# Designing a minibinder for a bacterial GTP-binding protein

The target is a bacterial GTP-binding protein, possibly just one domain of it.

Target sequence: MIQKHILTEEFPEFAEKIHTLKVEDAHFKKLFDEFDELDHEIYRIESDAEPAADETLNDLRVKRVHLKDGIYQYLTSK

Starting binder: SLSEEEELLRAGNLSDFLVRLGDIVGGKGAEELKEKARAYRHDPDAAFVLFVKYVEKNGISKKEAEKYINLMIKVSDPEEAKRLRELKKIYLNR

Modelled complex:
């Protein structure tokens, strides 16, 4: 399954808050950028634009979940 | 149990399955599992990470976990099921 993970689509109830925090909160902006960069890397590997071992791809996918979890905690705490 | 399995199989999707699992089995982290299962829709990697954390918190064996994973696969759409089969293989070999 080759798919970009767009946070405003993943968390539609927080879409406006995400847009606001990206502009107004430097810490959130950093978390968002880290997630986006990792998601781009995974997408390149899944689409065969960049080579990686299966175990490496799995580790990146798990890391993406942990970043998503951290962002979710931030959104629900503010 | 057969009654537990029947109730879990009534799930309409992977997210609903995890919510039902938390309700039926309970234990440590059941409320977190249900909350995040609802929040992380359409993400089988996230669902599997949540499931494994829940299983580990409650000391559920790999043999018992495999039964739940097979049920997760049955309630999932074809693309999610394919990914879950890959994750199952990784999980059981560790």
């Amino acid at each position: 399954m080759i798919q970009k993970h767009i946070l405003t689509e993943e968390f539609p109830e927080f879409a406006e808050k995400i847009h606001t925090l990206k502009v107004e909160d430097a810490h959130f902006k950093k978390l968002f950028d880290e997630f986006d960069e990792l998601d781009h890397e995974i997408y390149r590997i899944e689409s065969d634009a960049e080579p990686a071992a299966d175990e490496t791809l799995n580790d990146l996918r798990v890391k993406r979940v942990h970043l998503k979890d951290g962002i979710y905690q931030y959104l629900t705490s503010k | 149990s057969l009654s537990e399995e029947e109730e879990l199989l009534r799930a309409g999707n992977l997210s609903d399955f995890l919510v039902r699992l938390g309700d039926i089995v309970g234990g440590k982290g059941a409320e977190e599992l249900k909350e995040k299962a609802r929040a992380y829709r359409h993400d089988p990697d996230a669902a599997f990470v949540l499931f494994v954390k829940y299983v580990e918190k409650n000391g559920i064996s790999k043999k018992e976990a495999e039964k739940y994973i097979n049920l997760m696969i049955k309630v999932s759409d074809p693309e999610e099921a394919k990914r879950l089969r890959e994750l199952k293989k990784i999980y059981l070999n560790r």

All structures and outcomes here are computed predictions, untested by experiment.

## Helix 3 and the loop into helix 4

The starting binder is our reference. In its helix 2, V25 has no lasting target contact, while E35 in helix 3 hydrogen-bonds to target Y72. When you put V25L and E35K into the binder, predicted affinity falls. L25 adds no contact, K35 only grazes Y72, and binder Y40 stops packing against target K68. Either mutation could be responsible.

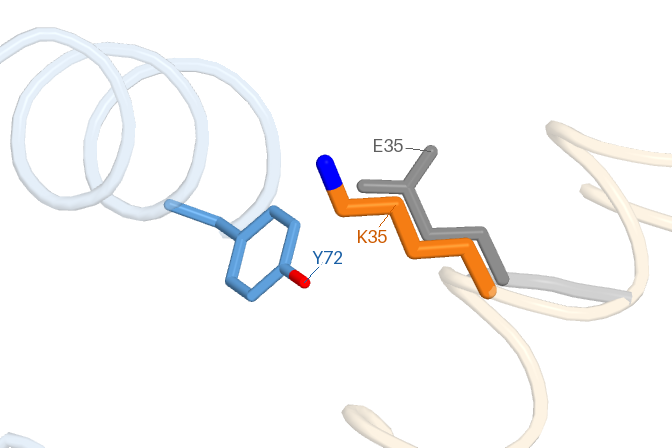
E35K near target Y72, with the old side chain gray, the new one orange and target residues blue. Here and below, any dashes link polar atoms that lie close in one sampled model; the text counts only contacts that most of the models share.

P44I changes a loop proline with no regular target contact, and A46V enlarges a helix 4 residue resting on target V65. In this variant, predicted recognition is far poorer than in the reference. No reliable bound arrangement emerges. Proline may shape the turn into helix 4, and branched valine is a weaker helix former than alanine.

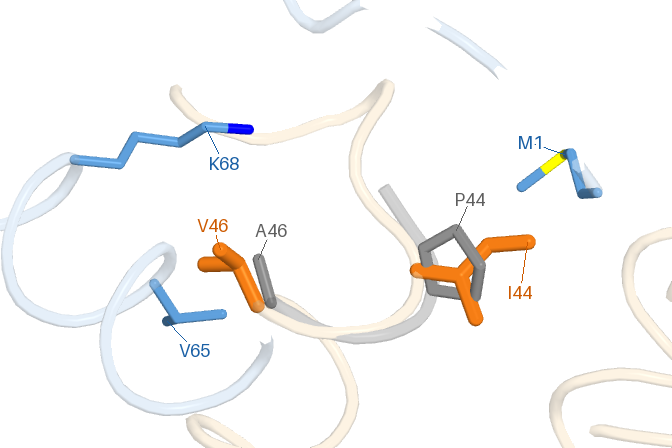
A46V and P44I overlaid on the reference pose, with target M1, V65 and K68.

Let's talk about P44A with D45S. Binder D45, opening helix 4, lies against target R61 and forms a salt bridge with R64. The pair badly hurts predicted binding, leaving the pose uncertain. Serine cannot supply the charge those arginines probably favor, though the lost proline may also matter.

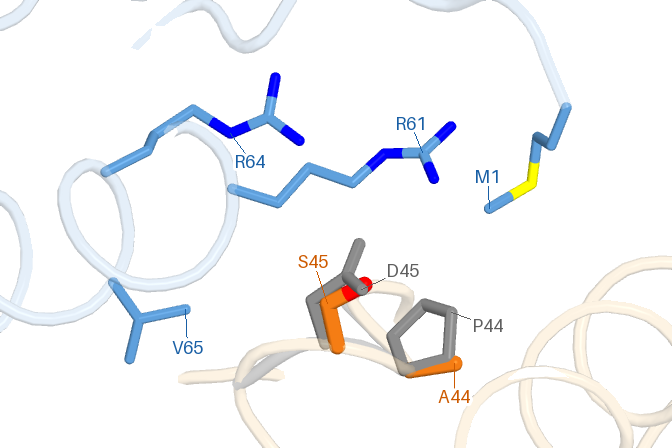
D45S and P44A overlaid on the reference pose, with target M1, R61, R64 and V65.

Binder Y40 in helix 3 contacts target F11, K68, D69 and Y72, hydrogen-bonding to D69, while E79 in helix 6 touches target M1. Applied to the reference, Y40N with E79D strongly disfavors modelled binding. No convincing complex forms. I suspect the missing ring, since asparagine cannot cover as much surface.

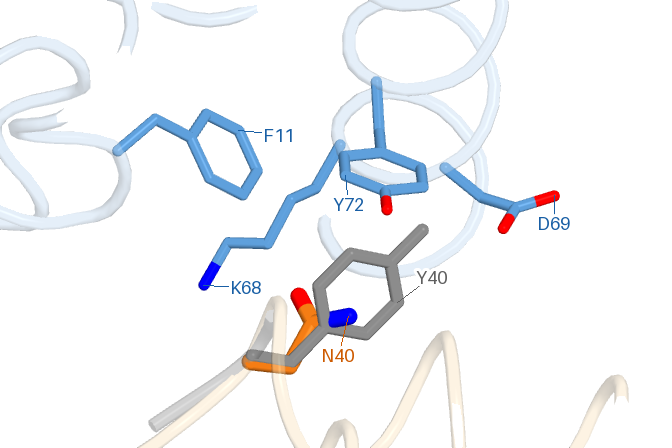
Y40N overlaid on the reference pose, with target F11, K68, D69 and Y72.

## Around target Y72 and F11

Binder A39 in helix 3 rests on target Y72, and R83 in helix 6 lies against target R61 despite their shared charge. When you put in A39L and R83K, predicted affinity roughly holds. L39 reaches both F11 and Y72, K83 pairs with target E46, and binder D45 gains a salt bridge to R61. However, binder E35 and Y40 lose their Y72 contacts, so gains and losses may cancel. The reference stays.

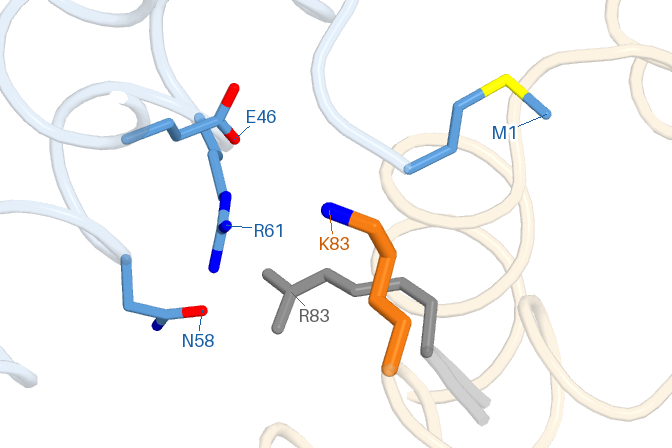
R83K with target M1, E46, N58 and R61.

Y40T replaces the binder ring spanning target F11, K68, D69 and Y72, and P44V replaces the loop proline. In this variant, computed recognition is much poorer, with no dependable pose. Threonine, like asparagine, is probably too small here, but the proline change clouds the comparison.

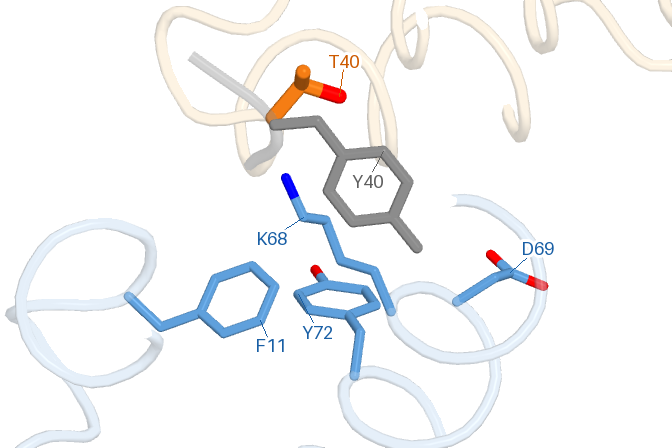
Y40T overlaid on the reference pose, with target F11, K68, D69 and Y72.

Consider A39N, at the binder alanine touching target Y72, again with P44V. Predicted binding suffers greatly, and the model cannot place the binder with confidence. A polar amide may suit this aromatic patch less than alanine or leucine, or P44V alone may explain it.

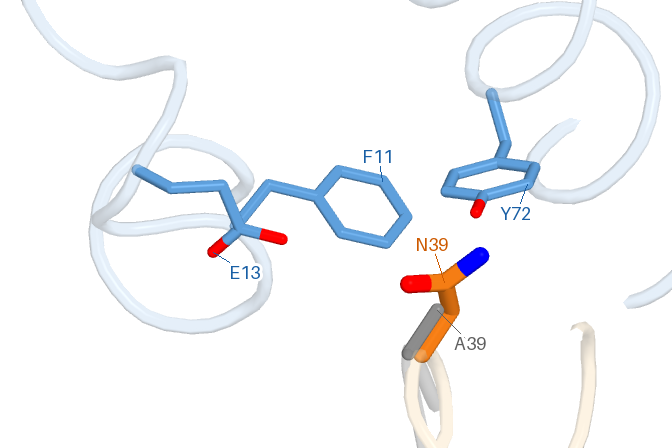
A39N overlaid on the reference pose, with target F11, E13 and Y72.

E35F removes the binder's hydrogen bond to target Y72, and P44Y puts a ring in the loop. Applied to the reference, they heavily disfavor predicted binding. The pose is unreliable. Every design lacking P44 fares this badly, suggesting a structural role, although each carries another mutation.

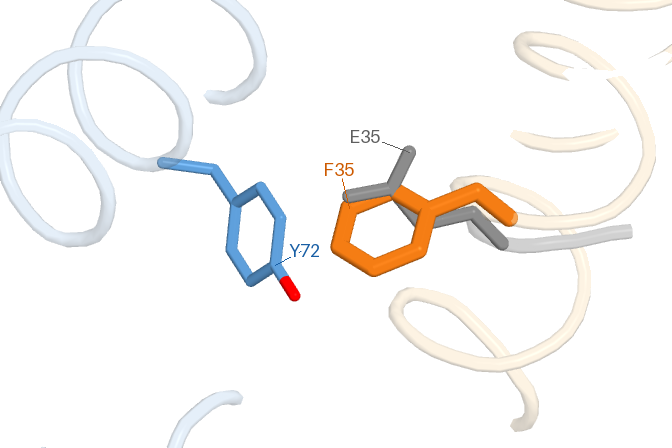
E35F with target Y72.

## The loop and helices 4 and 6

Binder loop residue R41 just brushes target E10, P12 and E13, while A46 sits on target V65. When you put in R41M and A46P, predicted affinity plunges. No pose is trustworthy. Methionine gives up a positive charge near two glutamates, and proline may distort the start of helix 4.

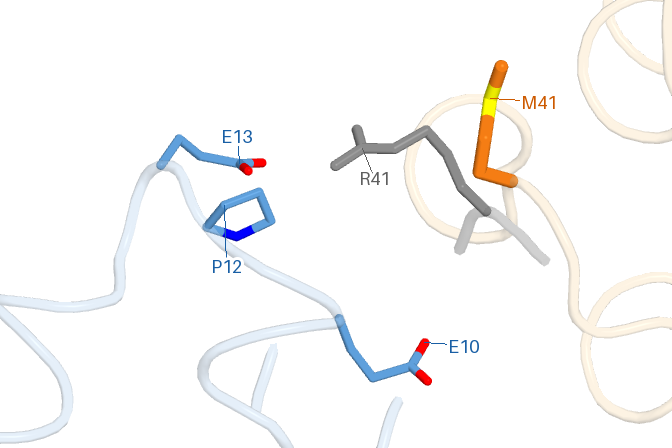
R41M overlaid on the reference pose, with target E10, P12 and E13.

A46Y enlarges that same contact with target V65, and R83Q neutralizes the binder arginine against target R61. In this variant, modelled recognition is poorer than in the reference. Y46 touches V65 and hydrogen-bonds to target D69, while Q83 hydrogen-bonds to target N58 and R61. But binder Y40 loses its own bond to D69, so perhaps the new tyrosine displaces a more useful interaction.

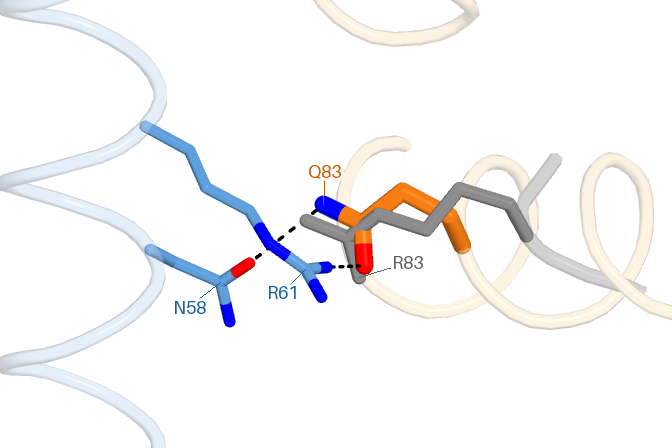
R83Q with target N58 and R61.

Take V49E with E79L. Binder V49 in helix 4 meets target V65, and E79 meets target M1. The pair severely hurts predicted binding, and no credible pose results. Burying a carboxylate against valine is a plausible cost, though E79L is not tested separately.

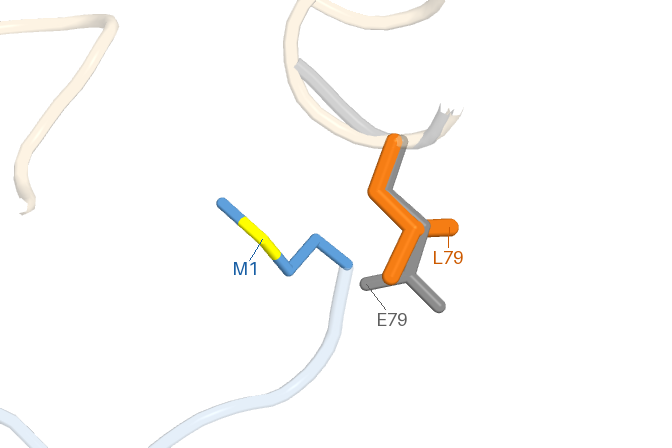
E79L overlaid on the reference pose, with target M1.

R41Y replaces the binder arginine skimming target E10, P12 and E13, and E79Q neutralizes the glutamate by target M1. Applied to the reference, they sharply disfavor computed binding, leaving the placement in doubt. Such light contacts hardly explain this, though both R41 substitutions remove a charge facing an acidic patch.

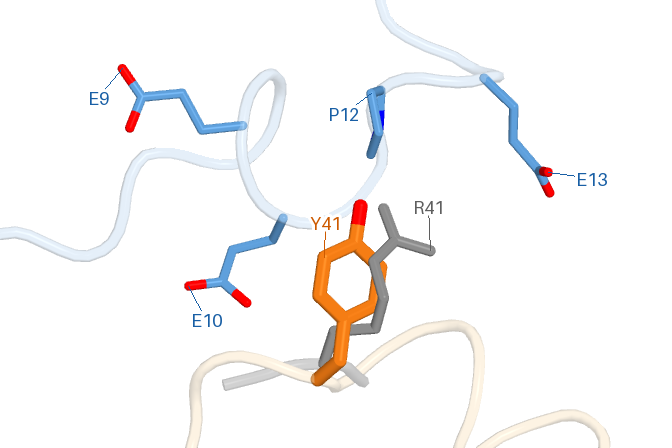
R41Y with target E9, E10, P12 and E13.

In binder helix 6, L87 scarcely reaches target N58, while I90 leans on it. When you put in L87F and I90N, predicted affinity rises greatly. F87 lies against target N58 and R61, and N90 hydrogen-bonds to N58. Binder V49 also reaches target V62, and R83 pairs with target E46. A broader ring and a matching amide probably seat the helix better, though their shares are unknown. This becomes the reference.

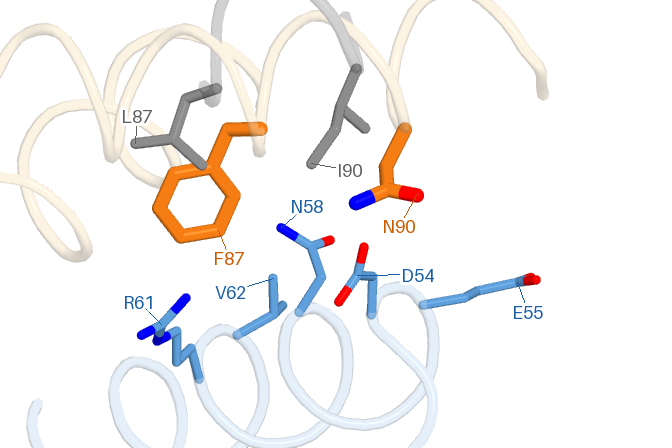
L87F and I90N with target D54, E55, N58, R61 and V62.

## The charged contacts

Binder loop residue D43 forms a salt bridge with target K68 near the like-charged E10, and E86 in helix 6 pairs with target R61. In the D43E plus E86Q variant, predicted recognition is poorer. E43 keeps K68 and adds target H5 and V65, but Q86 trades its bridge for contact with target N58, which binder N90 loses. That rearrangement may be the cost.

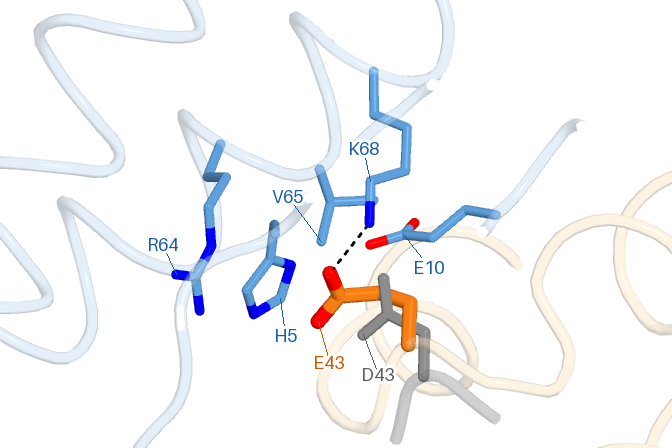
D43E with target H5, E10, R64, V65 and K68.

Let's talk about E35K again, now with S76A. Binder E35 hydrogen-bonds to target Y72, while loop residue S76 makes no consistent contact. The pair helps predicted binding and is carried into the reference. K35 only skims Y72, and A76 stays off the interface. Binder Y40, D43 and V49 gain packing on target D69, H5 and H66 respectively, while several contacts go, including binder E86's bridge. The contacts offer no clear explanation. Compared with the earlier E35K design, both background and partner mutation differ.

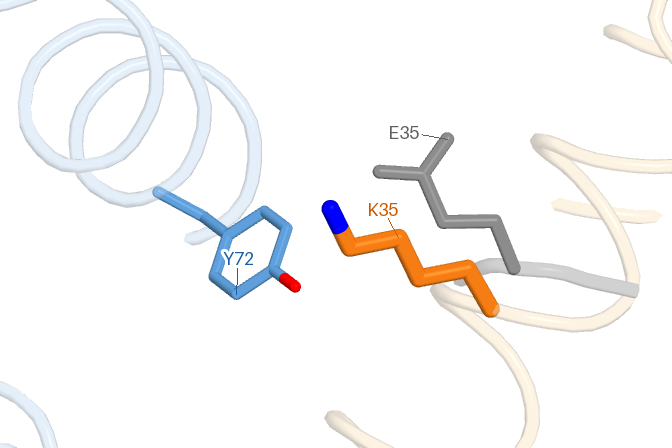
E35K with target Y72.

Binder D43 now touches target H5 and pairs with K68, while R83 pairs with target E46 beside R61 and R64. Applied to the reference, D43Q with R83H strongly disfavors predicted binding. The pose becomes uncertain, plausibly because two salt bridges go at once.

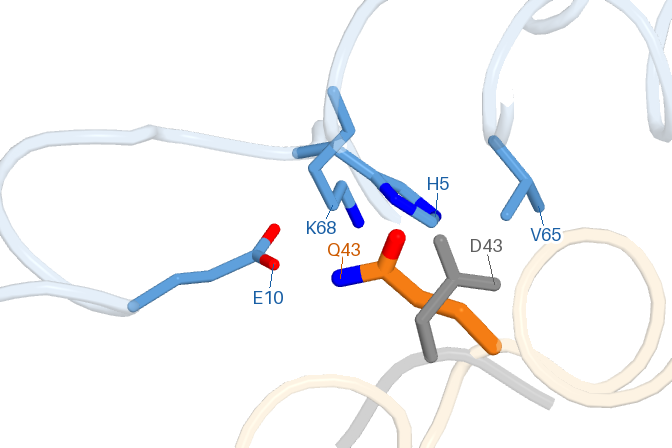
D43Q overlaid on the reference pose, with target H5, E10, V65 and K68.

Binder K53 in helix 4 forms a salt bridge with target D69, and E86 now hardly touches target N58. When you put in K53Y and E86D, predicted affinity stays about level. Y53 packs against and hydrogen-bonds to target H66, which binder V49 releases, and D86 hydrogen-bonds to N58. It looks like an even trade, and the reference stays.

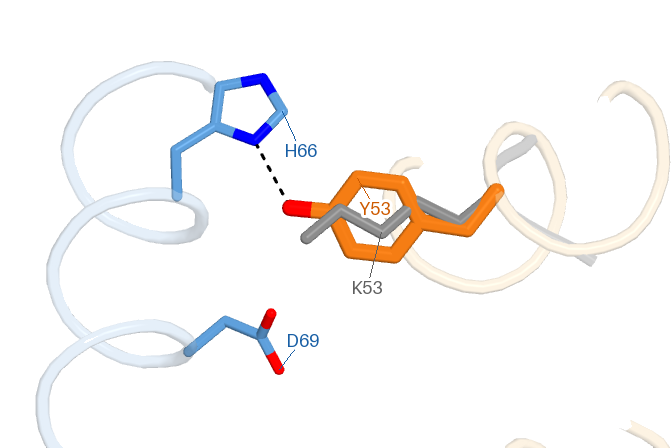
K53Y with target H66 and D69.

K35R alters the binder lysine grazing target Y72, and D45K reverses the charge facing target R61 and R64. In this variant, predicted recognition is far poorer, with no reliable pose. Repulsion from those arginines is the likeliest cause, consistent with D45S also losing the acid.

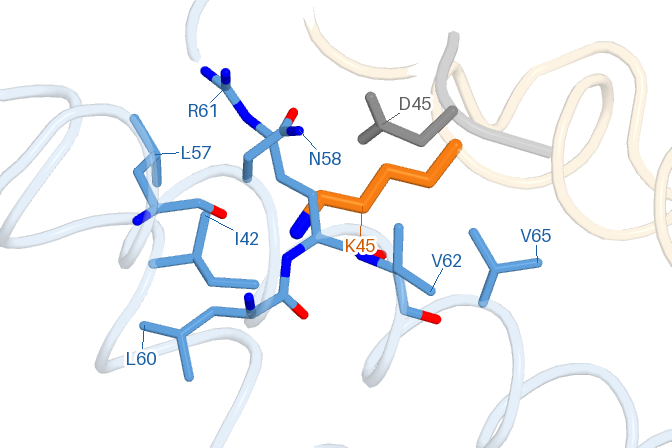
D45K overlaid on the reference pose, with nearby target residues including R61, V62 and V65.

## The interface as a whole

The best design carries E35K, S76A, L87F and I90N, and is predicted to bind far better than the start.

Final binder: SLSEEEELLRAGNLSDFLVRLGDIVGGKGAEELKKKARAYRHDPDAAFVLFVKYVEKNGISKKEAEKYINLMIKVADPEEAKRLREFKKNYLNR

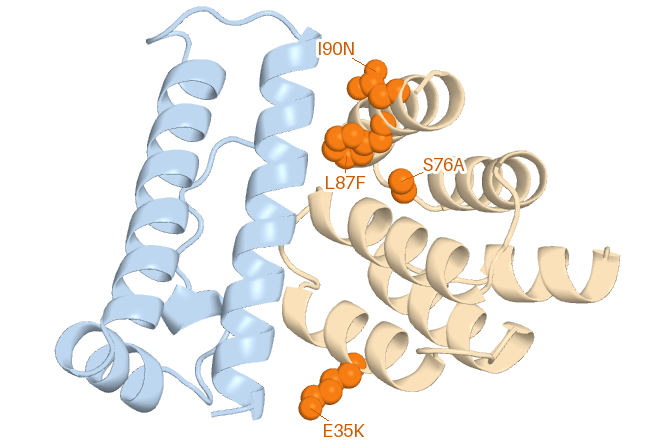
The final complex, with the target pale blue, the binder pale orange and mutated side chains as orange spheres.

Since mutations come in pairs, single-position preferences are inferences. The predictions favor a hydrophobic center: binder Y40 against target F11, D69 and Y72, alanine or leucine at 39, V49 against target V62, V65 and H66, and F87 against target N58 and V62. N90 arrives with F87, but its hydrogen bond is not evident in the final model.

Around that center, they favor complementary charges: binder acids at 43 and 45 for target K68 and R64, K36 and K53 for target D69, R83 for target E46, and R94 for target E55 and D59. Tyrosine also appears tolerable at 53.

They argue against replacing binder P44, R41 or E79, shrinking Y40, enlarging A46, charging V49, or removing the acids at 43 and 45.